# Nanobody design against a DUF4912 domain-containing protein

The target is a DUF4912 domain-containing protein from Metabacillus.

Target sequence: MKPIENSKTTNIIRAQSTFCEDSLKIIAYPTCLLITWNILSTTKILLENILGEQFNDLHMRVILSKKSKQEQMTDFFISDPSGVLHLATIPTGIYNCELVVSNSHNETITVKRSNTIHFLQSKNHRCKEIQWEQLIDDPQMWLQAYSGYTVYE

Starting nanobody (both chains numbered sequentially): QVQLVESGGGLVQAGDSLRLACAASGITGSLAYTGWFRQAPGKEREYIARISYDGSSTYYADSVKGRYTISRDNAKNTAYLQMNSLKPEDTANYYCAAIVKSGGTSSNVYQLYWGQGTQVTVSS

A model of the two together, with the target as the first chain:
């Protein structure tokens, strides 16, 4: 099965009008991690001003770090100032992440660092690669859909 | 740990002046840019001023141009916002933001930090 290239923009999300600050959070659920983020419009303006490119031309990433003796990092390219990453097949470990924005000259600004969580993985997964997707809908709607699970920090 | 601390806010009367300071501590590299934002009650946060490390690049929003002056003291890792001819509409919580370059000059890695804000209230 070919990987589905997700070319959709998630411009339908209006999350910035309800937030007082930039955010980046990891939320642990029994079988997955959700990573939520929001970048304020004033932060977008600052980033454009400093990096010298329009926000839509900048490259946004979430960098997931697993704490260990040999720290492991995974980059997820994302396309919107707010959104949710759904991560499956995550090994047991202690995780945090950073949201970073780069211009075409590889100048990179770390916008936010997340909380740290301890994720306990079920042994039933045999996949060695992290399976992930960026969710299209409002982050608040996804958090409500996952409500009822314990969220560790 | 880099921390930004705003100071210099307070209650003043229309026509008065105030000088805000944004002091950065825990810097292992250098301040590349410092910017000032403000948020009045019930309003969106507004980008009002910015200065580069060497002071050669400045920005002012039209709402404050001519009344506010941004400056910096690189030895103290501190940026200043001199606010003159204050008006009641300047009443807001004032935030600084800083872009800090990681240690060493060969890196293009920067970090954005926000201060917690300082309140300025201008009575008529």
């Amino acid at each position: 099965m070919k990987p589905i290239e997700n070319s959709k923009t998630t411009n339908i999300i209006r999350a910035q009008s309800t937030f007082c600050e930039d955010s980046l959070k990891i939320i642990a659920y029994p079988t997955c991690l959700l990573i939520t983020w929001n970048i304020l419009s004033t932060t977008k303006i600052l980033l454009e001003n400093i990096l010298g490119e329009q926000f839509n031309d900048l490259h946004m990433r979430v960098i997931l770090s697993k704490k260990s003796k040999q720290e492991q990092m995974t980059d997820f390219f994302i396309s919107d100032p707010s959104g949710v990453l759904h991560l499956a097949t995550i090994p047991t470990g202690i995780y945090n992440c950073e949201l970073v924005v780069s211009n075409s000259h590889n100048e990179t600004i770390t916008v936010k660092r997340s909380n740290t969580i301890h994720f306990l993985q079920s042994k039933n997964h045999r996949c060695k690669e992290i399976q992930w997707e960026q969710l299209i809908d409002d982050p608040q709607m996804w958090l409500q859909a996952y409500s009822g699970y314990t969220v560790y920090e | 740990q880099v921390q930004l601390v705003e100071s210099g806010g307070g209650l003043v009367q229309a026509g008065d002046s105030l000088r805000l300071a944004c002091a950065a501590s825990g810097i292992t590299g250098s301040l590349a840019y410092t910017g000032w934002f403000r948020q009045a009650p019930g309003k969106e946060r507004e980008y009002i001023a910015r200065i580069s490390y060497d002071g050669s690049s400045t920005y002012y929003a039209d709402s404050v141009k001519g009344r506010y002056t941004i400056s910096r003291d690189n030895a103290k890792n501190t940026a200043y916002l001199q606010m003159n001819s204050l008006k009641p509409e300047d009443t807001a919580n004032y935030y600084c933001a800083a872009i800090v370059k990681s240690g060493g000059t060969s890196s293009n890695v920067y970090q954005l930090y926000w201060g917690q804000g300082t309140q300025v209230t201008v009575s008529s």

All structures and outcomes here are computed predictions, not laboratory measurements.

## Candidate 1

Q111Y replaces a glutamine in the binder's CDR3 that hydrogen-bonds to target R113 and the backbone of target T110. The binder's predicted hold is essentially unchanged. Tyrosine rests against both residues without those bonds, while binder Y113 gains one to R113, perhaps compensating. The starting design remains the incumbent, the best so far.

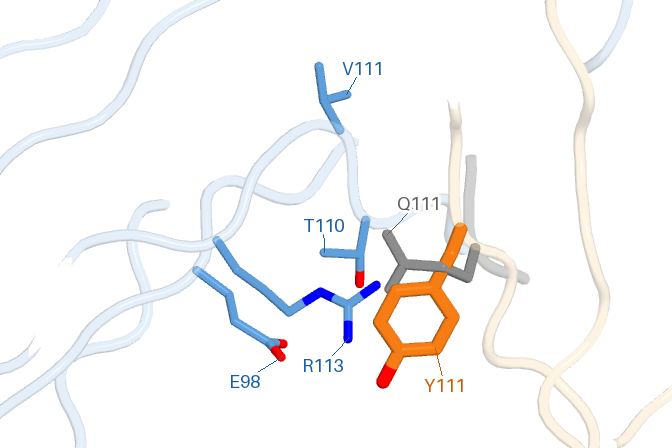
Q111Y beside target E98, T110, V111 and R113, with the old side chain gray, the new one orange and the target's residues blue. Dashes in these pictures mark polar contacts in a single prediction; the discussion ignores those that don't recur across predictions.

## Candidate 2

N108L changes a CDR3 asparagine that touches target E107 and pairs backbone to backbone with target T108. Predicted affinity declines from the incumbent's. The variant cannot be placed reliably, but leucine may be a poor match for these polar neighbors.

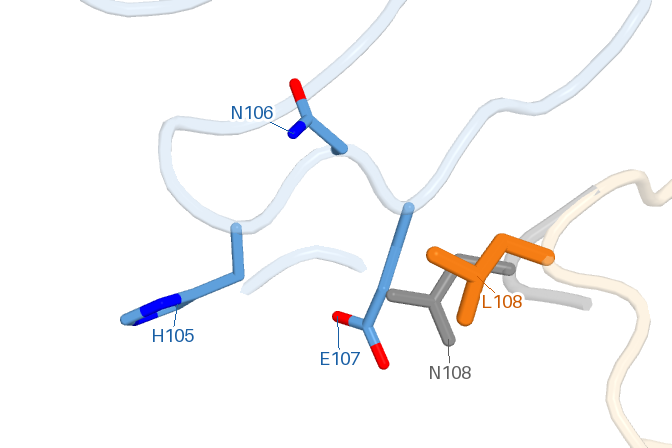
N108L beside target H105, N106 and E107.

## Candidate 3

Q111E puts a negative charge on the binder side chain that hydrogen-bonds to target T110 and R113. Computed binding increases greatly. Glutamate lies against both and forms a salt bridge with R113. Because glutamine and glutamate are nearly the same shape, charge pairing is the likely cause. This design becomes the incumbent.

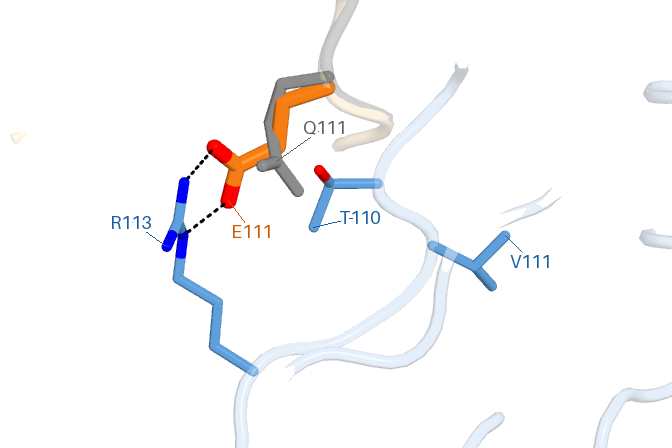
Q111E beside target T110, V111 and R113.

## Candidate 4

Y59N+N108I+L112V alters CDR2 and CDR3. Binder Y59 grazes target N49, N108 meets target N106, E107 and T108, and L112 nestles against target L46 and V111 while its backbone bonds to T110. This variant is predicted to bind far worse. No dependable structure emerges, and this comparison cannot divide the blame among the substitutions.

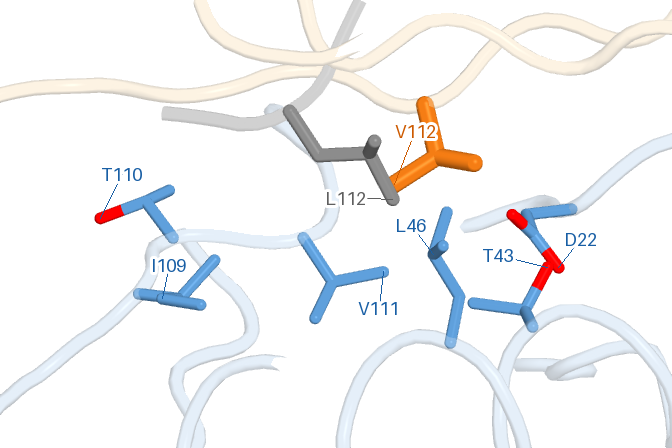
L112V beside target D22, L46, T110 and V111.

## Candidate 5

N108D+Y110R+L112I changes the CDR3 stretch whose backbone pairs with target T108 and T110; binder Y110 also touches target I109, and L112 touches L46 and V111. The substitutions compromise predicted affinity. Backbone bonds to T108 vanish, I112 trades target V111 for L47 and I109, and binder Y47 loses target L46. Frayed strand pairing is a plausible cause, though no single substitution is isolated.

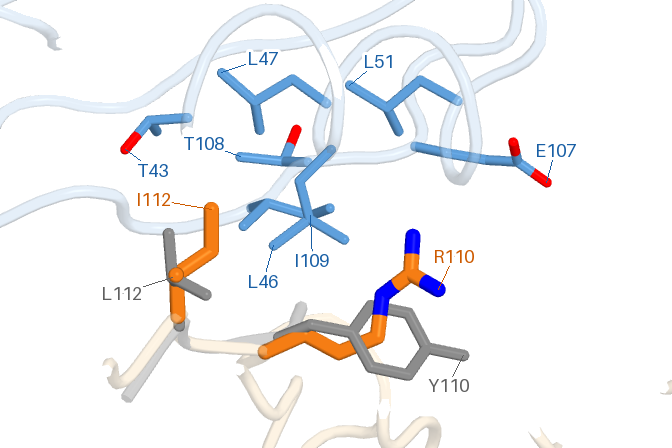
L112I and Y110R beside target L46, L47, T108 and I109.

## Candidate 6

Y110V shrinks the binder residue that covers target I109 and makes backbone bonds to T108 and T110. Carrying it, the binder is expected to bind far worse than the incumbent. Its placement becomes uncertain. Valine generally suits strands, so the missing aromatic surface is the likelier problem.

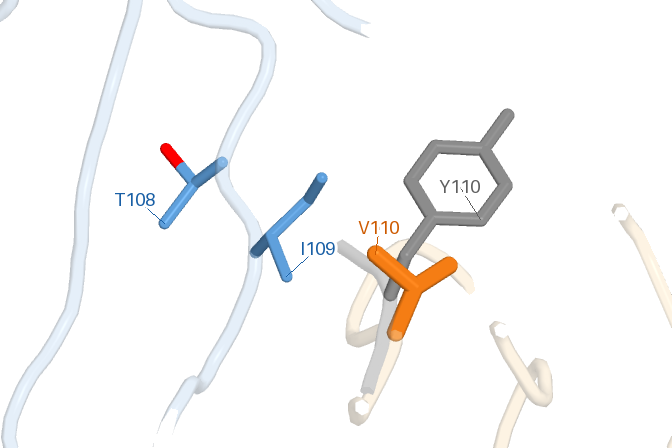
Y110V beside target T108 and I109.

## Candidate 7

G103E adds an acidic side chain at a CDR3 position with no lasting target contact. The modelled grip stays about the same. Glutamate finds no partner either, which probably explains the tolerance, and the incumbent stands.

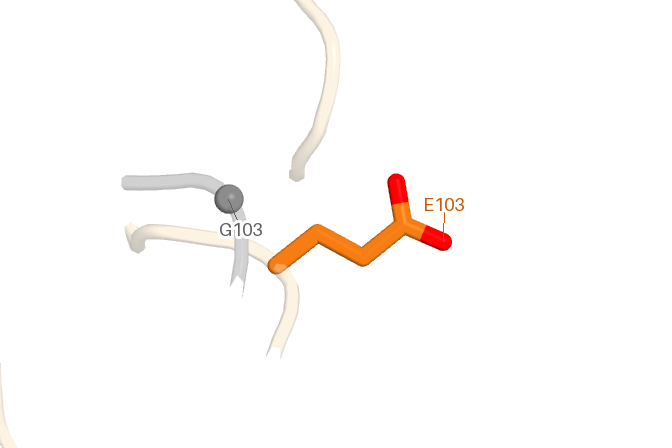
G103E, with no target residue close enough to draw.

## Candidate 8

I99V+Y110E+L112Y changes the binder's I99 and Y110, which touch target I109, and L112, which touches target L46 and V111. Predicted affinity falls far below the incumbent's. No trustworthy arrangement is found. Less cover for I109, a charge beside it, or crowding at position 112 could each contribute.

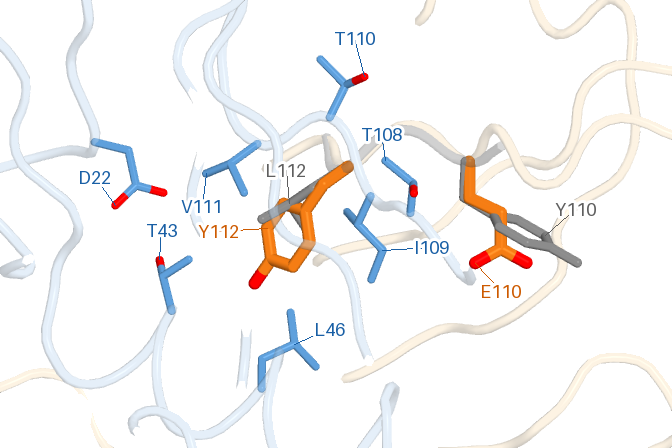
L112Y and Y110E, laid onto the earlier design's pose, beside target L46, I109, T110 and V111.

## Candidate 9

L31I+K101Y+V109D alters binder L31 in CDR1 and K101 in CDR3, neither of which engages the target, and V109, which brushes target T108. Computed binding shows no real change. The new residues stay equally peripheral, and binder N108 loses its contacts with target E107 and T108 at no evident net cost. The incumbent stays.

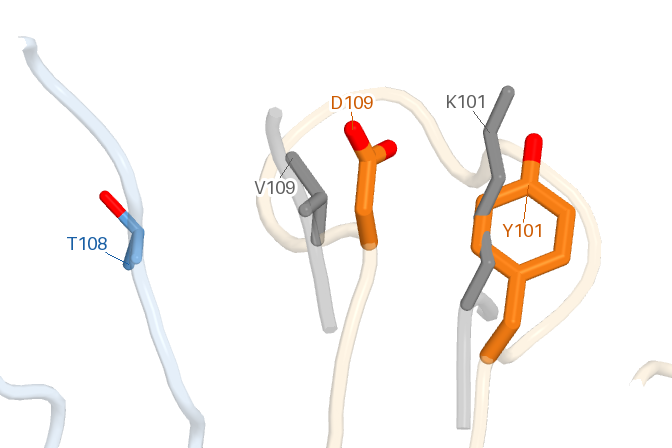
V109D and K101Y, with target T108.

## Candidate 10

Y33T removes a CDR1 ring that leans on target I50. For this variant, the interface is predicted to be much weaker. The complex is no longer modelled with confidence; threonine is probably too short to cover this hydrophobic helix residue.

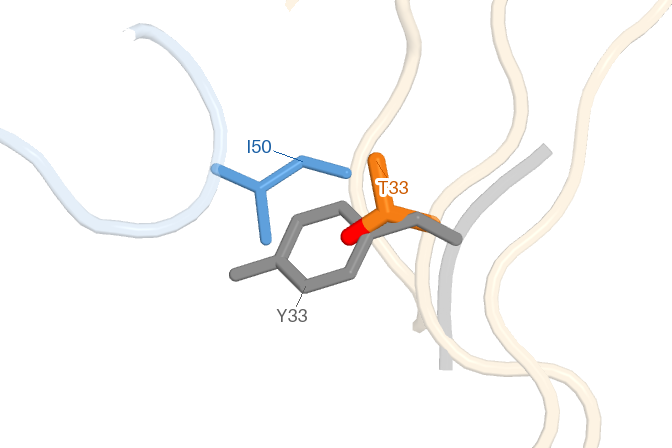
Y33T beside target I50.

## Candidate 11

Y59N, now tested alone, replaces the CDR2 tyrosine that grazes target N49. The substitution severely compromises predicted affinity. No reliable docking results, and so light a contact does not explain the loss; the ring may support neighboring binder residues. Y59N alone could account for candidate 4's outcome.

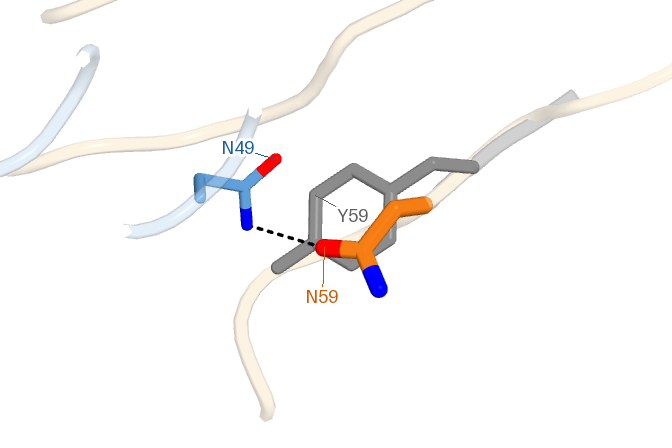
Y59N beside target N49.

## Candidate 12

S52N enlarges a CDR2 residue that stands clear of the target. With it, the binder is expected to bind like the incumbent, which is retained. Asparagine also stays clear. Binder W114 gains contact with target T42 while binder N108 loses target E107, apparently minor adjustments.

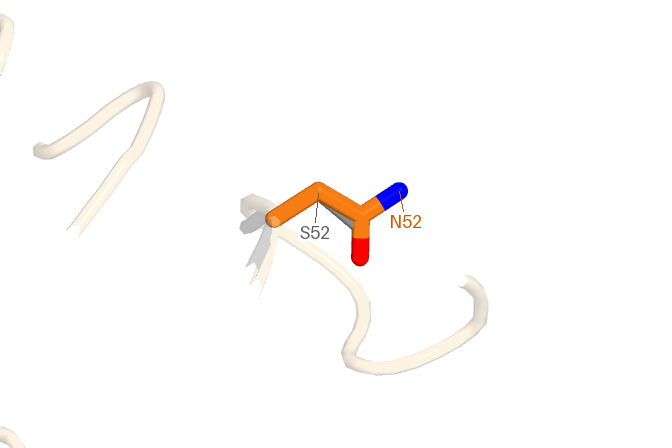
S52N, with no target residue close enough to draw.

## Candidate 13

S102R places a long, positive side chain at a CDR3 position lacking a regular target partner. The predicted hold is about the same, so the incumbent stays. Arginine forms a salt bridge with target E98 and a hydrogen bond to T110, but also approaches target R113. Repulsion there may cancel the benefit.

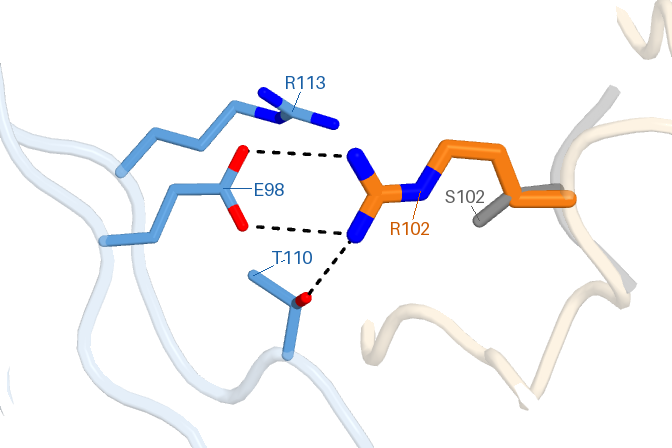
S102R beside target E98, T110 and R113.

## Candidate 14

E111L replaces the binder glutamate that touches target T110 and forms the salt bridge with R113. Affinity is predicted to decline from the incumbent's. Leucine still touches both, but the bridge is gone, as are the backbone bonds from binder N108 and Y110 to target T108. Hydrophobic contact apparently cannot replace the charge pair.

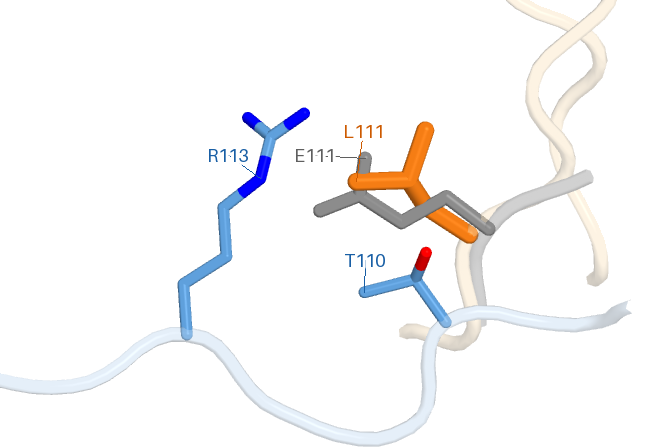
E111L beside target T110 and R113.

## Candidate 15

S102K gives the unengaged binder serine a different positive side chain, lysine. Computed binding increases, making this the incumbent. Lysine shows no persistent target contact, so the contacts explain neither the gain nor its advantage over arginine.

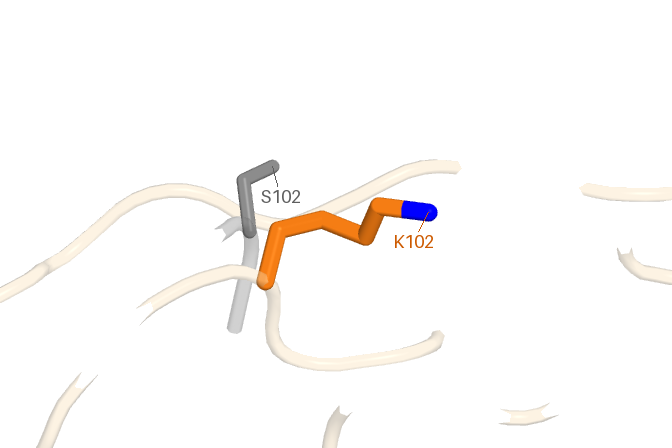
S102K, with no target residue close enough to draw.

## Candidate 16

L31I+G103D+V109D changes binder L31 and G103, both out of contact, and V109, which skims target T108. This variant is predicted to bind better and becomes the incumbent. The new residues add no contacts themselves, but binder K102 now forms a salt bridge with target E98 and a hydrogen bond to T110, despite nearing R113. The substitutions may position the loop for this. Candidate 9 shared L31I and V109D without a gain, but it also carried K101Y and lacked K102, so G103D cannot be singled out.

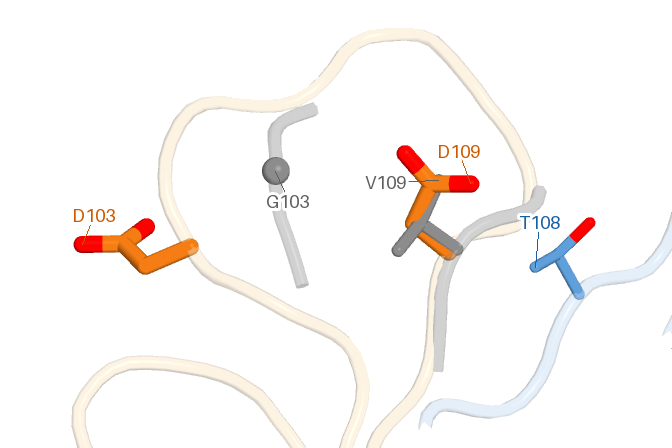
V109D and G103D, with target T108.

## Candidate 17

L112Q puts a polar amide at the binder position lying against target L46 and V111. The substitution sharply lowers predicted affinity. Glutamine keeps those contacts and the backbone bond to T110, and adds a hydrogen bond to target D22. Binder Y47 loses target L46, while binder W114 gains T42. The new bond probably cannot repay the cost of placing a polar group among hydrophobic ones.

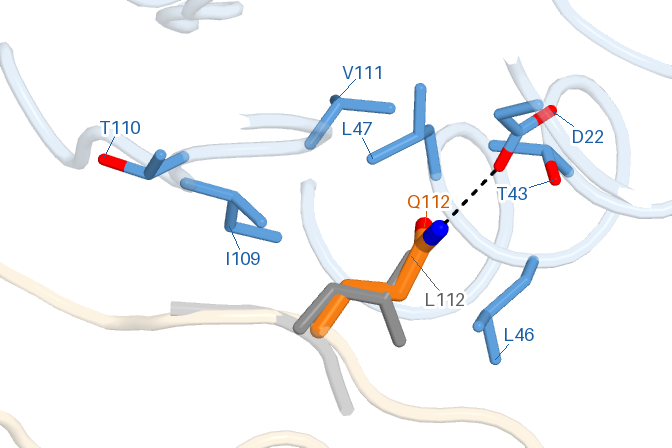
L112Q beside target D22, L46, T110 and V111.

## Candidate 18

V100P+K101Y+Y110F changes two CDR3 residues that do not engage the target, along with the tyrosine that covers target I109 and pairs with T108 and T110. So altered, the binder is expected to bind like the incumbent, which stands. Phenylalanine preserves tyrosine's contacts, suggesting that the ring matters more than the hydroxyl. Binder I99 shifts from target I109 to L46, and binder W114 gains a hydrogen bond to target D22.

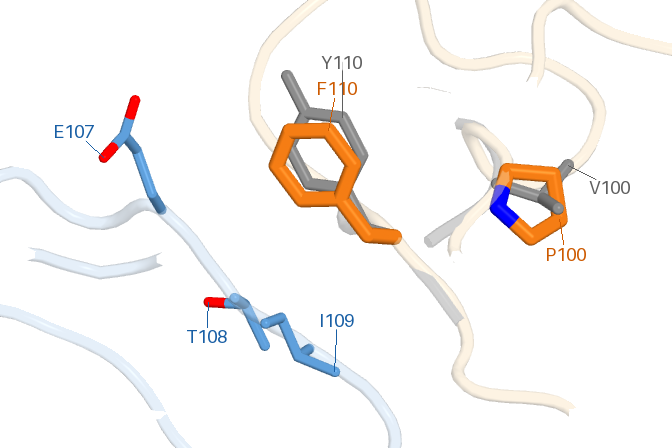
Y110F and V100P, with target E107, T108 and I109.

## What this target wants

The best design is candidate 16, carrying L31I+S102K+G103D+V109D+Q111E. It is predicted to bind far better than the starting nanobody, through a confidently modelled interface.

Final sequence: QVQLVESGGGLVQAGDSLRLACAASGITGSIAYTGWFRQAPGKEREYIARISYDGSSTYYADSVKGRYTISRDNAKNTAYLQMNSLKPEDTANYYCAAIVKKDGTSSNDYELYWGQGTQVTVSS

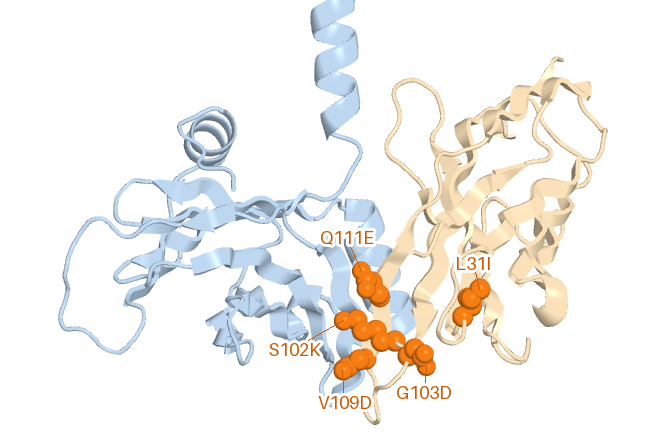
The final complex, with the target pale blue, the binder pale orange and side chains that differ from the start as orange spheres.

The predictions favor a CDR3 that pairs its backbone with target T108 and T110 through binder positions 108, 110 and 112. The preferred side chains are asparagine at 108, an aromatic ring at 110 over target I109, and leucine at 112 against target L46 and V111. Glutamate at binder 111, opposite target R113, gives the largest predicted gain from one substitution. Lysine at binder 102 also helps and can reach target E98, whereas arginine brings no net benefit.

Along the target's helical surface, the predictions favor keeping binder Y33 against I50 and binder Y59 near N49. Binder F37, R45, Y47 and R50 also line this surface, from target T42 to I50, but are untested. Binder positions 31, 52, 101, 103 and 109 appear more permissive.

The changes to avoid, by these predictions, are shrinking the binder's rings at 33, 59 or 110, placing leucine at 108 or 111, and making 112 polar, even when doing so adds a hydrogen bond.